# Fitting a minibinder to a mycobacterial polyketide cyclase

The site on this polyketide cyclase from Mycobacteriaceae posed a problem of shape. Its loops and a neighboring helix presented leucine, phenylalanine, proline and glycine, with lysine and arginine alongside. A binder had to cover an uneven, largely nonpolar surface without crowding it or stranding polar groups away from water.

Target sequence: MLMPSFKLQPLVESDFNTSDFVYTFSTPLPKDAATVWAELNGESPLHWCKAINKIGWTSPEPRGVGSTRTAKLALPGAAVNERFIVWEESPERYRNAFTVETATFPGTKRFGELYEVVGTATGSLFTWSFFIEPTLGFTRHLKPVIRRGLSGLITDTQKHFA

Starting binder: FSAADLAFLAFILYQIAYADSDDGDDEDGKKTKKFLVLVYLYAVKVAALAADDADDDEEEEEEEQ

The predicted pose of the binder on its target:
């Protein structure tokens, strides 16, 4: 059975500065920033998240702006194609973000994520921001429900690096 | 309220149900997830068919957000 394909509108970096559609989670991790970053962008990104079946790179190395991934989610048939629009690496601070270009499901106008890993005295601070703009009108009332749906990804990450 | 909106809501509810099910599910959790998958897949199919119809009838005055 062919899965449908729905196009999303692209994000730019500044969209992650808005509060209306952004959901931000931060957690300290006991591993240093370089270690966390290497696993986030390795051969099997986020393989520890229960809600994610598999993420695979669809562009050649080297990684950076313009790199692409396909993420197959645990929900059967749910997949997204991602393109990185931000990629910054410096001592003790790593940051990237992607926009979703297409998905196998409708209902989201714009979707993307931003990852930040900052070195700390005890390991690192990982920040995961989600930009989710549903096509539903007046979706501000759904923010707590959407945030609840995202929280498991952060919990699984805490457990993985514990 | 459209099929696209239903697919989005089913997706979110599935994510919550999946996040709450540590160490496997009891029978009620499995039934809930299966129900949400069926609702999601149905809503996605209906939304895809509606999008095809909209493309055929597309006018500059018609809008969908």
């Amino acid at each position: 059975m062919l899965m449908p394909s729905f196009k999303l509108q692209p994000l730019v970096e500044s969209d992650f500065n808005t509060s209306d559609f952004v959901y931000t989670f931060s957690t300290p991790l006991p591993k240093d920033a370089a270690t966390v970053w290497a696993e986030l962008n390795g051969e099997s990104p986020l393989h520890w998240c229960k809600a994610i079946n598999k993420i695979g790179w669809t562009s050649p190395e080297p990684r950076g702006v313009g790199s692409t991934r396909t993420a197959k989610l645990a929900l059967p048939g749910a997949a997204v194609n991602e393109r990185f629009i931000v990629w910054e690496e410096s001592p003790e601070r790593y940051r990237n973000a992607f926009t979703v270009e297409t998905a196998t499901f409708p209902g989201t106008k714009r979707f993307g994520e931003l990852y930040e890993v900052v070195g700390t005295a005890t390991g690192s601070l990982f920040t995961w921001s989600f930009f989710i703009e549903p096509t539903l009108g007046f979706t501000r009332h759904l923010k707590p429900v959407i945030r609840r749906g995202l929280s498991g990804l952060i919990t699984d990450t805490q457990k993985h690096f514990a | 309220f459209s099929a696209a909106d239903l697919a989005f809501l089913a997706f979110i509810l599935y994510q919550i149900a999946y996040a709450d099910s540590d160490d496997g599910d009891d029978e009620d959790g499995k039934k809930t997830k299966k129900f949400l998958v069926l609702v999601y897949l149905y809503a996605v199919k209906v939304a895809a068919l509606a999008a095809d119809d909209a493309d055929d009838d597309e006018e500059e005055e018609e809008e969908e957000q």

The 65-residue starting design met the site with its first two helices. Each variant carried mutations in the binder and was compared with the current lead, the best design up to that point. All structures and outcomes were computed rather than measured, so real binding may differ.

## Phe8Tyr

The Phe8Tyr variant, built from the starting design, was predicted to be the weaker binder. In helix 1, Phe8 had nestled among the target's Gly107, Ile132, Pro134, Leu136 and Ile146. The tyrosine variant could not be placed reliably, perhaps because this nonpolar pocket offered a hydroxyl neither room nor a partner.

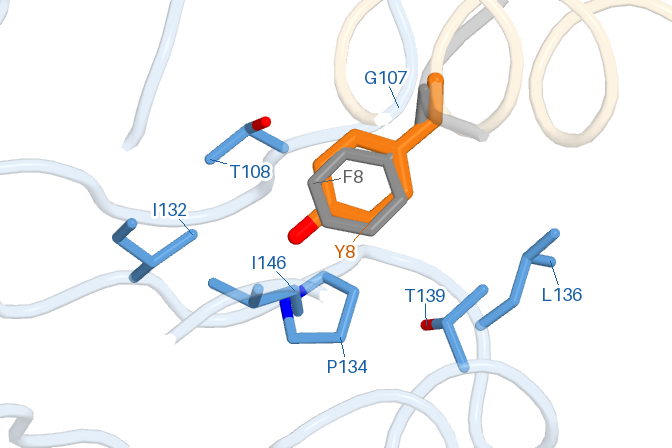
Phe8Tyr near the target's Ile132, Pro134, Leu136 and Ile146, with the old side chain gray, the new one orange and target residues blue. Each close-up shows one of several predicted models, with close polar atoms joined by dashes; a bond that most other predictions lack is treated as absent in the text.

## Ala47Leu

Ala47Leu was likely a major setback. Ala47, in helix 2, had rested against the target's Phe6 and Pro106. With leucine the binding arrangement became uncertain, suggesting that a space suited to a methyl group could not take a branched chain.

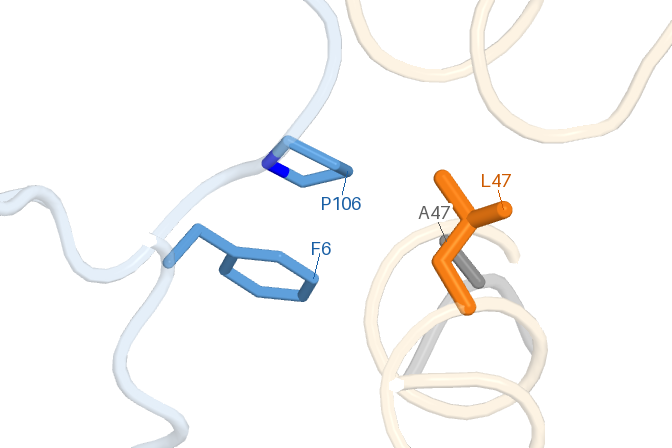
Ala47Leu beside the target's Phe6 and Pro106.

## Val44Leu

The Val44Leu complex was predicted to be less tightly bound than the current lead. Val44, a turn earlier in helix 2, had fitted against the target's Pro4, Phe105 and Pro106. No dependable pose emerged for the variant, and leucine's longer reach may have crowded these rings.

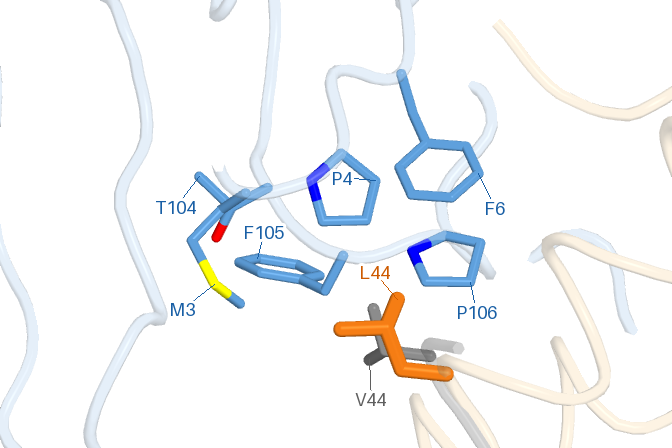
Val44Leu with the target's Pro4, Phe6, Phe105 and Pro106.

## Phe11Leu

Built from the current lead, the Phe11Leu variant was the stronger binder in the prediction. Leucine touched the same target residues as the ring it replaced: Leu73, Leu75 and Phe105. Elsewhere, the binder's Tyr14 reached the target's Ala74, while its Leu9, Gln15 and Tyr18 lost contact with the target's Leu142, Gly149 and Ala51, respectively. The smaller side chain may have let helix 1 settle more comfortably. This variant became the current lead.

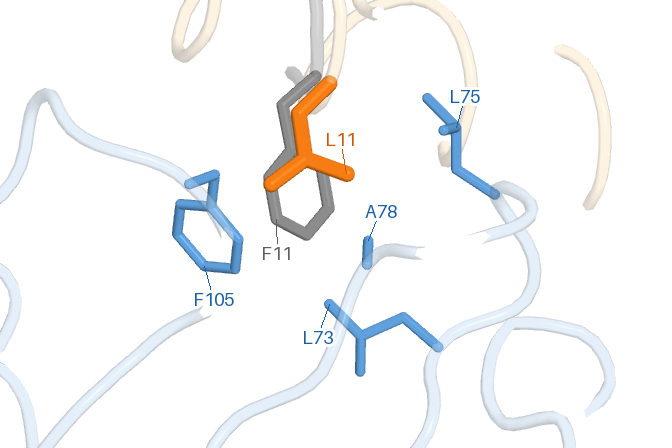
Phe11Leu among the target's Leu73, Leu75, Ala78 and Phe105.

## Ala10Leu and Val44Leu

Together, Ala10Leu and Val44Leu were likely a severe setback. Ala10 in helix 1 had only grazed the target's Leu75, while Val44 lay against the target's Pro4, Phe6 and Phe105. The variant had no trustworthy pose. Leu44 had already fared poorly in the earlier background, but Leu10 was never tested alone, so its share remained unclear.

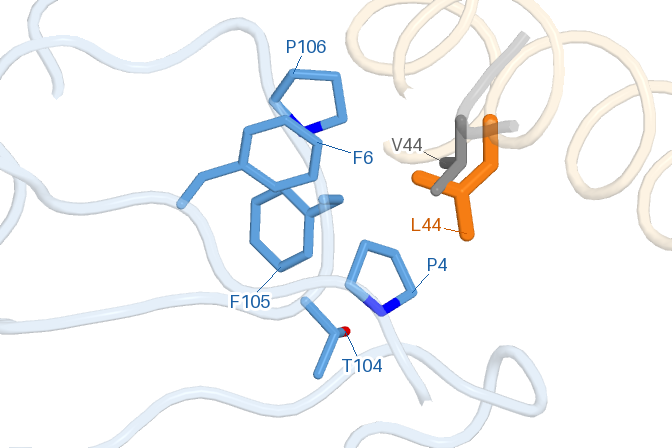
Val44Leu near the target's Pro4, Phe6, Phe105 and Pro106.

## Phe1Leu and Tyr18Val

The complex with Phe1Leu and Tyr18Val was modelled as more tightly bound than the current lead. At the binder's N-terminus, leucine gave up phenylalanine's contact with the target's Leu136. In helix 1, valine kept tyrosine's contact with the target's Lys50 but touched Ala51 in place of Ala74. These contacts did not explain the gain, and neither mutation could be credited separately. Both were carried forward.

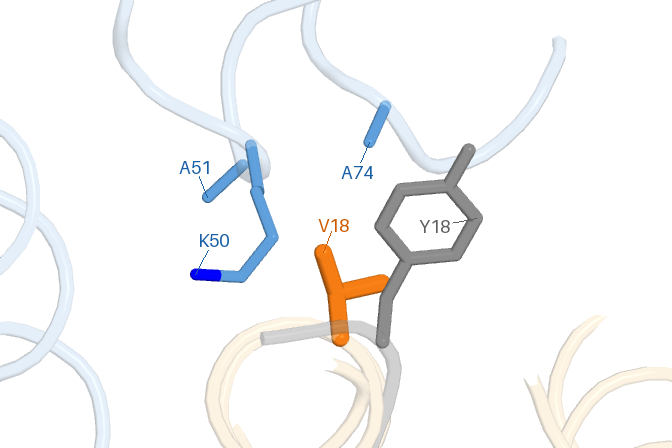
Tyr18Val beside the target's Lys50, Ala51 and Ala74.

## Glu63Leu

The Glu63Leu variant was predicted to bind neither more strongly nor more weakly than the current lead. This helix 3 position had no lasting target contact with either side chain. The binder's Asp22 came near the target's like-charged Asp156, without evident cost. The mutation was not kept.

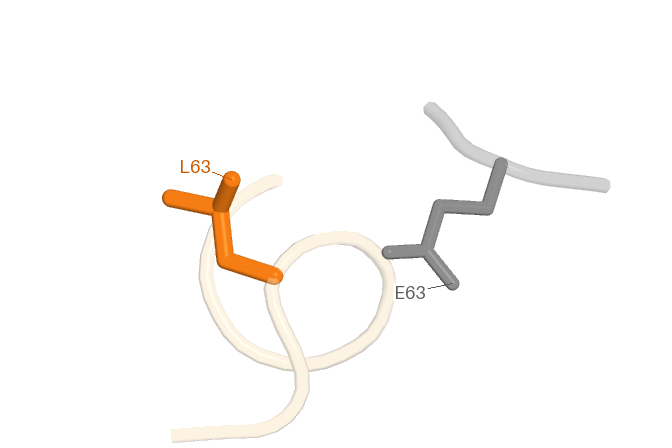
Glu63Leu, with the old binder laid onto the new pose and no target residue close enough to draw.

## Val18Met

Val18Met was likely a wash. Methionine retained valine's contacts with the target's Lys50 and Ala51 and extended to Ala74, while the binder's Asp22 again approached the target's Asp156. The extra reach brought no net benefit, and valine stayed.

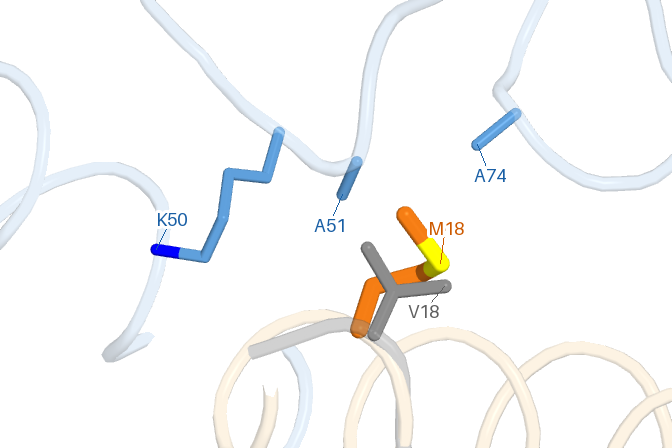
Val18Met with the target's Lys50, Ala51 and Ala74.

## Ile16Val and Tyr40Phe

The complex carrying Ile16Val and Tyr40Phe was expected to be tighter than the current lead's. In helix 1, Val16 stayed against the target's Arg148 but exchanged Gly149 for Val145. In helix 2, Phe40 kept tyrosine's contacts with the target's Leu75, Ala78 and Phe105. The binder's Phe8 also gained the target's Leu136, while its Leu11 lost the target's Leu73.

Removing a hydroxyl from nonpolar surroundings may have lowered the cost of shedding water, although neither mutation was tested alone. The pair became part of the current lead.

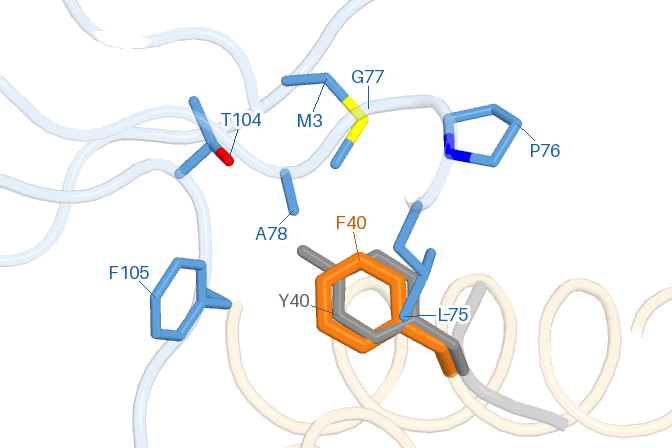
Tyr40Phe near the target's Leu75, Pro76, Ala78 and Phe105.

## Gln15Met and Phe40Gln

The variant combining Gln15Met and Phe40Gln was predicted to be much the weaker binder. In helix 1, Met15 added the target's Ala51 and Leu153 to glutamine's contact with Gly149. Gln40 kept the target's Leu75 and reached Pro76, but lost Ala78 and Phe105. The binder's Phe8 also slipped from the target's Thr108 and Leu136. Replacing an aromatic ring with a polar amide was a plausible cause, though the pairing left this unproven.

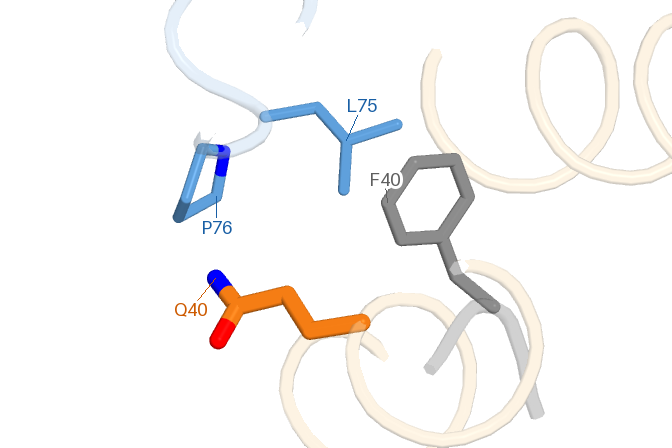
Phe40Gln by the target's Leu75 and Pro76, with the old binder laid onto the new pose.

## Val37Thr

Val37Thr probably made no difference. In helix 2, threonine preserved valine's contact with the target's Pro76 and added Leu75. Their similar branched shapes may explain why the hydroxyl was tolerated. The current lead stood.

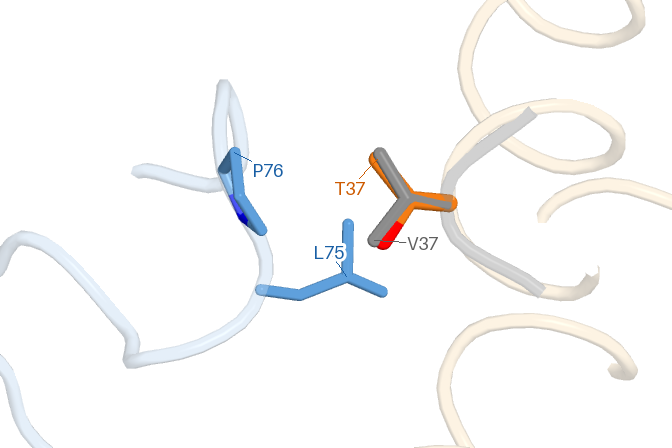
Val37Thr beside the target's Leu75 and Pro76.

## Gln15Phe and Asp53Ala

With Gln15Phe and Asp53Ala, the complex was computed to be about as tight as the current lead's. Phe15 kept the target's Gly149 and also covered Ala51 and Leu73, whereas position 53 in helix 2 had no persistent target contact before or after. The binder's Val16 shifted from the target's Val145 to Gly149. Broader coverage brought no clear reward, and neither mutation was retained.

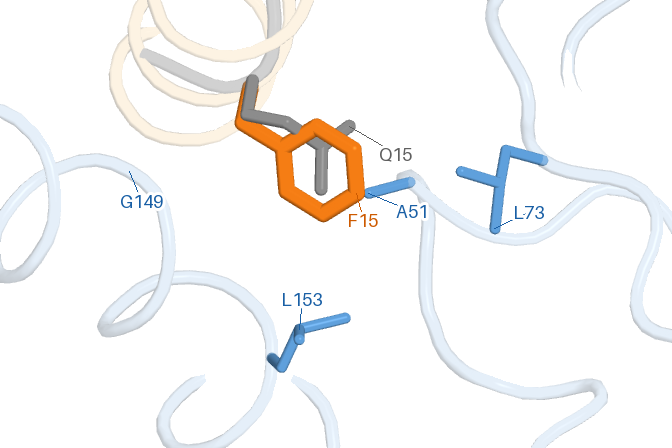
Gln15Phe among the target's Ala51, Leu73, Gly149 and Leu153.

## Glu62Gly

The Glu62Gly variant was neither stronger nor weaker than the current lead in predicted binding. Glu62 in helix 3 had merely brushed the target's Lys7, and glycine lost even that. The charge pairing had apparently contributed little, and the lead was unchanged.

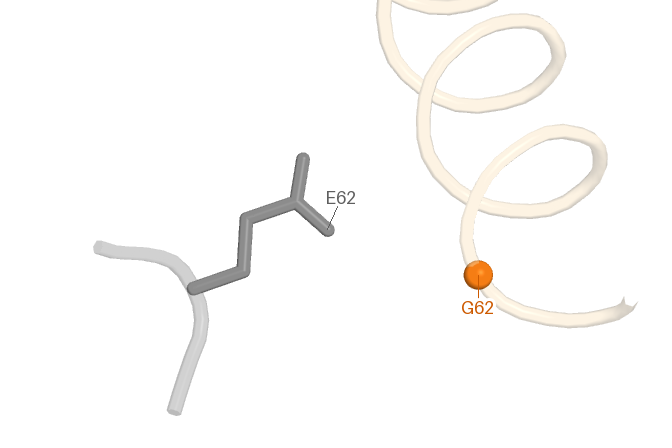
Glu62Gly, with the old binder laid onto the new pose and no target residue near enough to show.

## Asp20Gln

Asp20Gln was likely neutral. Asp20 in helix 1 had formed a salt bridge with the target's Arg148, which glutamine only skimmed. The binder's Phe8 and Val16 also lost the target's Leu136 and Val145, respectively. Salt bridges can add little when water competes for both charges, as may have happened here. Aspartate remained.

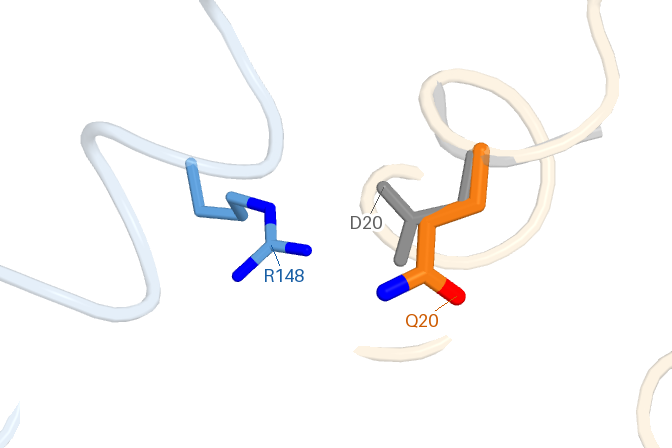
Asp20Gln next to the target's Arg148.

## Gln15Phe and Val44Thr

The complex with Gln15Phe and Val44Thr was predicted to hold together as tightly as the current lead's. Phe15 again added the target's Ala51 and Leu73 to Gly149. Thr44 kept the target's Pro4 and traded Phe105 for Phe6 and Pro106. Unlike leucine, threonine is close to valine in size, which may explain the tolerance. The pair was not adopted.

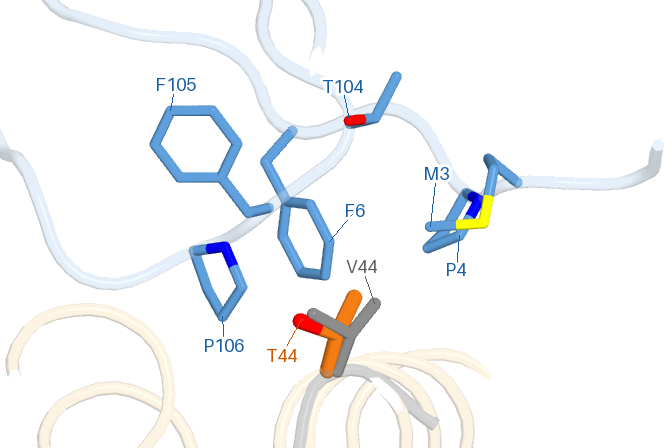
Val44Thr with the target's Pro4, Phe6, Phe105 and Pro106.

## Ile12Val and Val44Thr

The variant with Ile12Val and Val44Thr matched the current lead in predicted strength. Though shorter than isoleucine, Val12 in helix 1 still met the target's Val145 and Ile146. Thr44 repeated its exchange of contacts, and the binder's Leu1 reached the target's Phe138. Nonpolar coverage seemed largely preserved, and the lead stayed as it was.

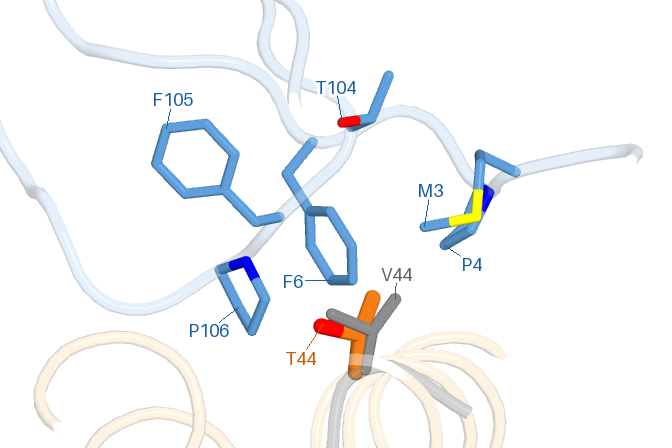
Val44Thr near the target's Pro4, Phe6, Phe105 and Pro106.

## Lys45Arg and Glu62Gly

Lys45Arg with Glu62Gly was likely a wash. Position 45 in helix 2 kept its positive charge and still had no stable target contact, while Gly62 gave up the faint touch on the target's Lys7. The binder's Phe8 lost the target's Leu136 without apparent penalty. Neither mutation was kept.

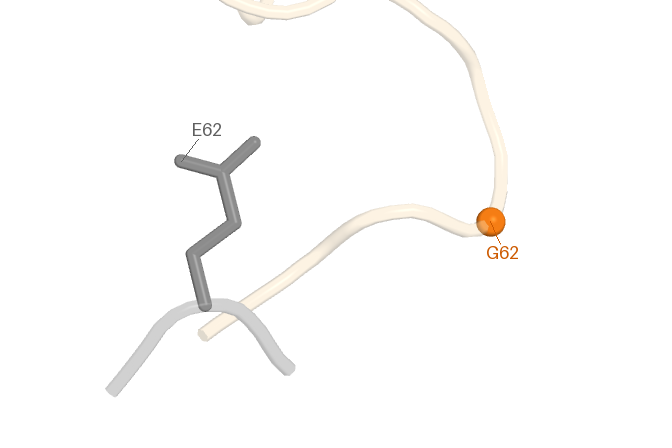
Glu62Gly, with the old binder laid onto the new pose and no target residue within drawing range.

## Ala4Ser and Asp20Glu

The Ala4Ser and Asp20Glu complex was modelled as about equally tight as the current lead's. In helix 1, serine lay against the target's Pro106 as alanine had, and glutamate maintained the salt bridge to the target's Arg148. Both interactions survived these conservative changes, and the lead was retained.

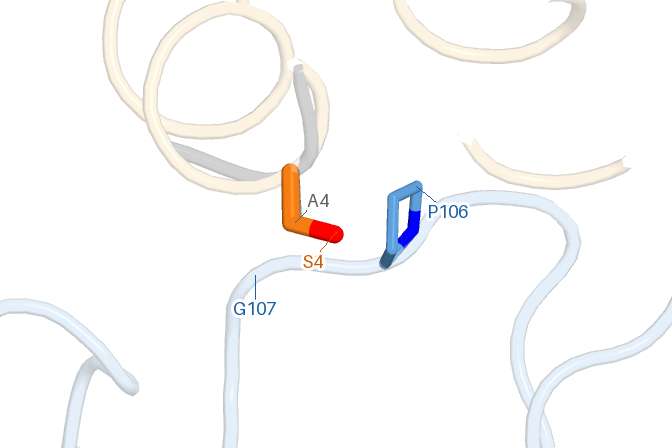
Ala4Ser beside the target's Pro106 and Gly107.

## The resulting design

The best design was the lead established by Ile16Val and Tyr40Phe, which also carried Phe11Leu, Phe1Leu and Tyr18Val. It was predicted to bind far better than the starting design, with a confidently modelled interface.

Final binder: LSAADLAFLALILYQVAVADSDDGDDEDGKKTKKFLVLVFLYAVKVAALAADDADDDEEEEEEEQ

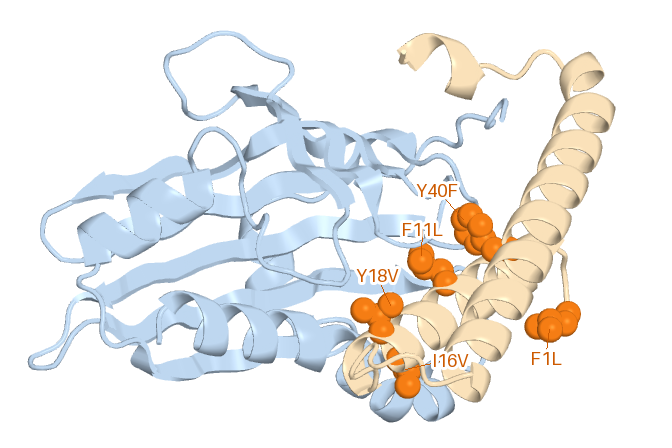
The final complex, with the target pale blue, the binder pale orange and the side chains that differ from the start as orange spheres.

## What the predictions favored

The predictions favored nonpolar side chains of closely matched size. In binder helix 1, Phe8 filled the pocket around the target's Ile132, Pro134 and Ile146, and leucine suited position 11 better than phenylalanine against the target's Leu75 and Phe105. Isoleucine or valine at binder position 12, with valine at 16, covered the target's helix around Val145.

In binder helix 2, the favored pattern was Phe40 against the target's Leu75, Ala78 and Phe105, a compact branched residue at 44 against the target's Pro4, and Ala47 against the target's Phe6 and Pro106.

The changes to avoid were a hydroxyl on the binder's Phe8, leucine at 44 or 47 and, less certainly, glutamine at 40. Extra contacts from binder positions 15 and 18, the Asp20 salt bridge and the changes tried in helix 3 showed no clear effect on predicted binding.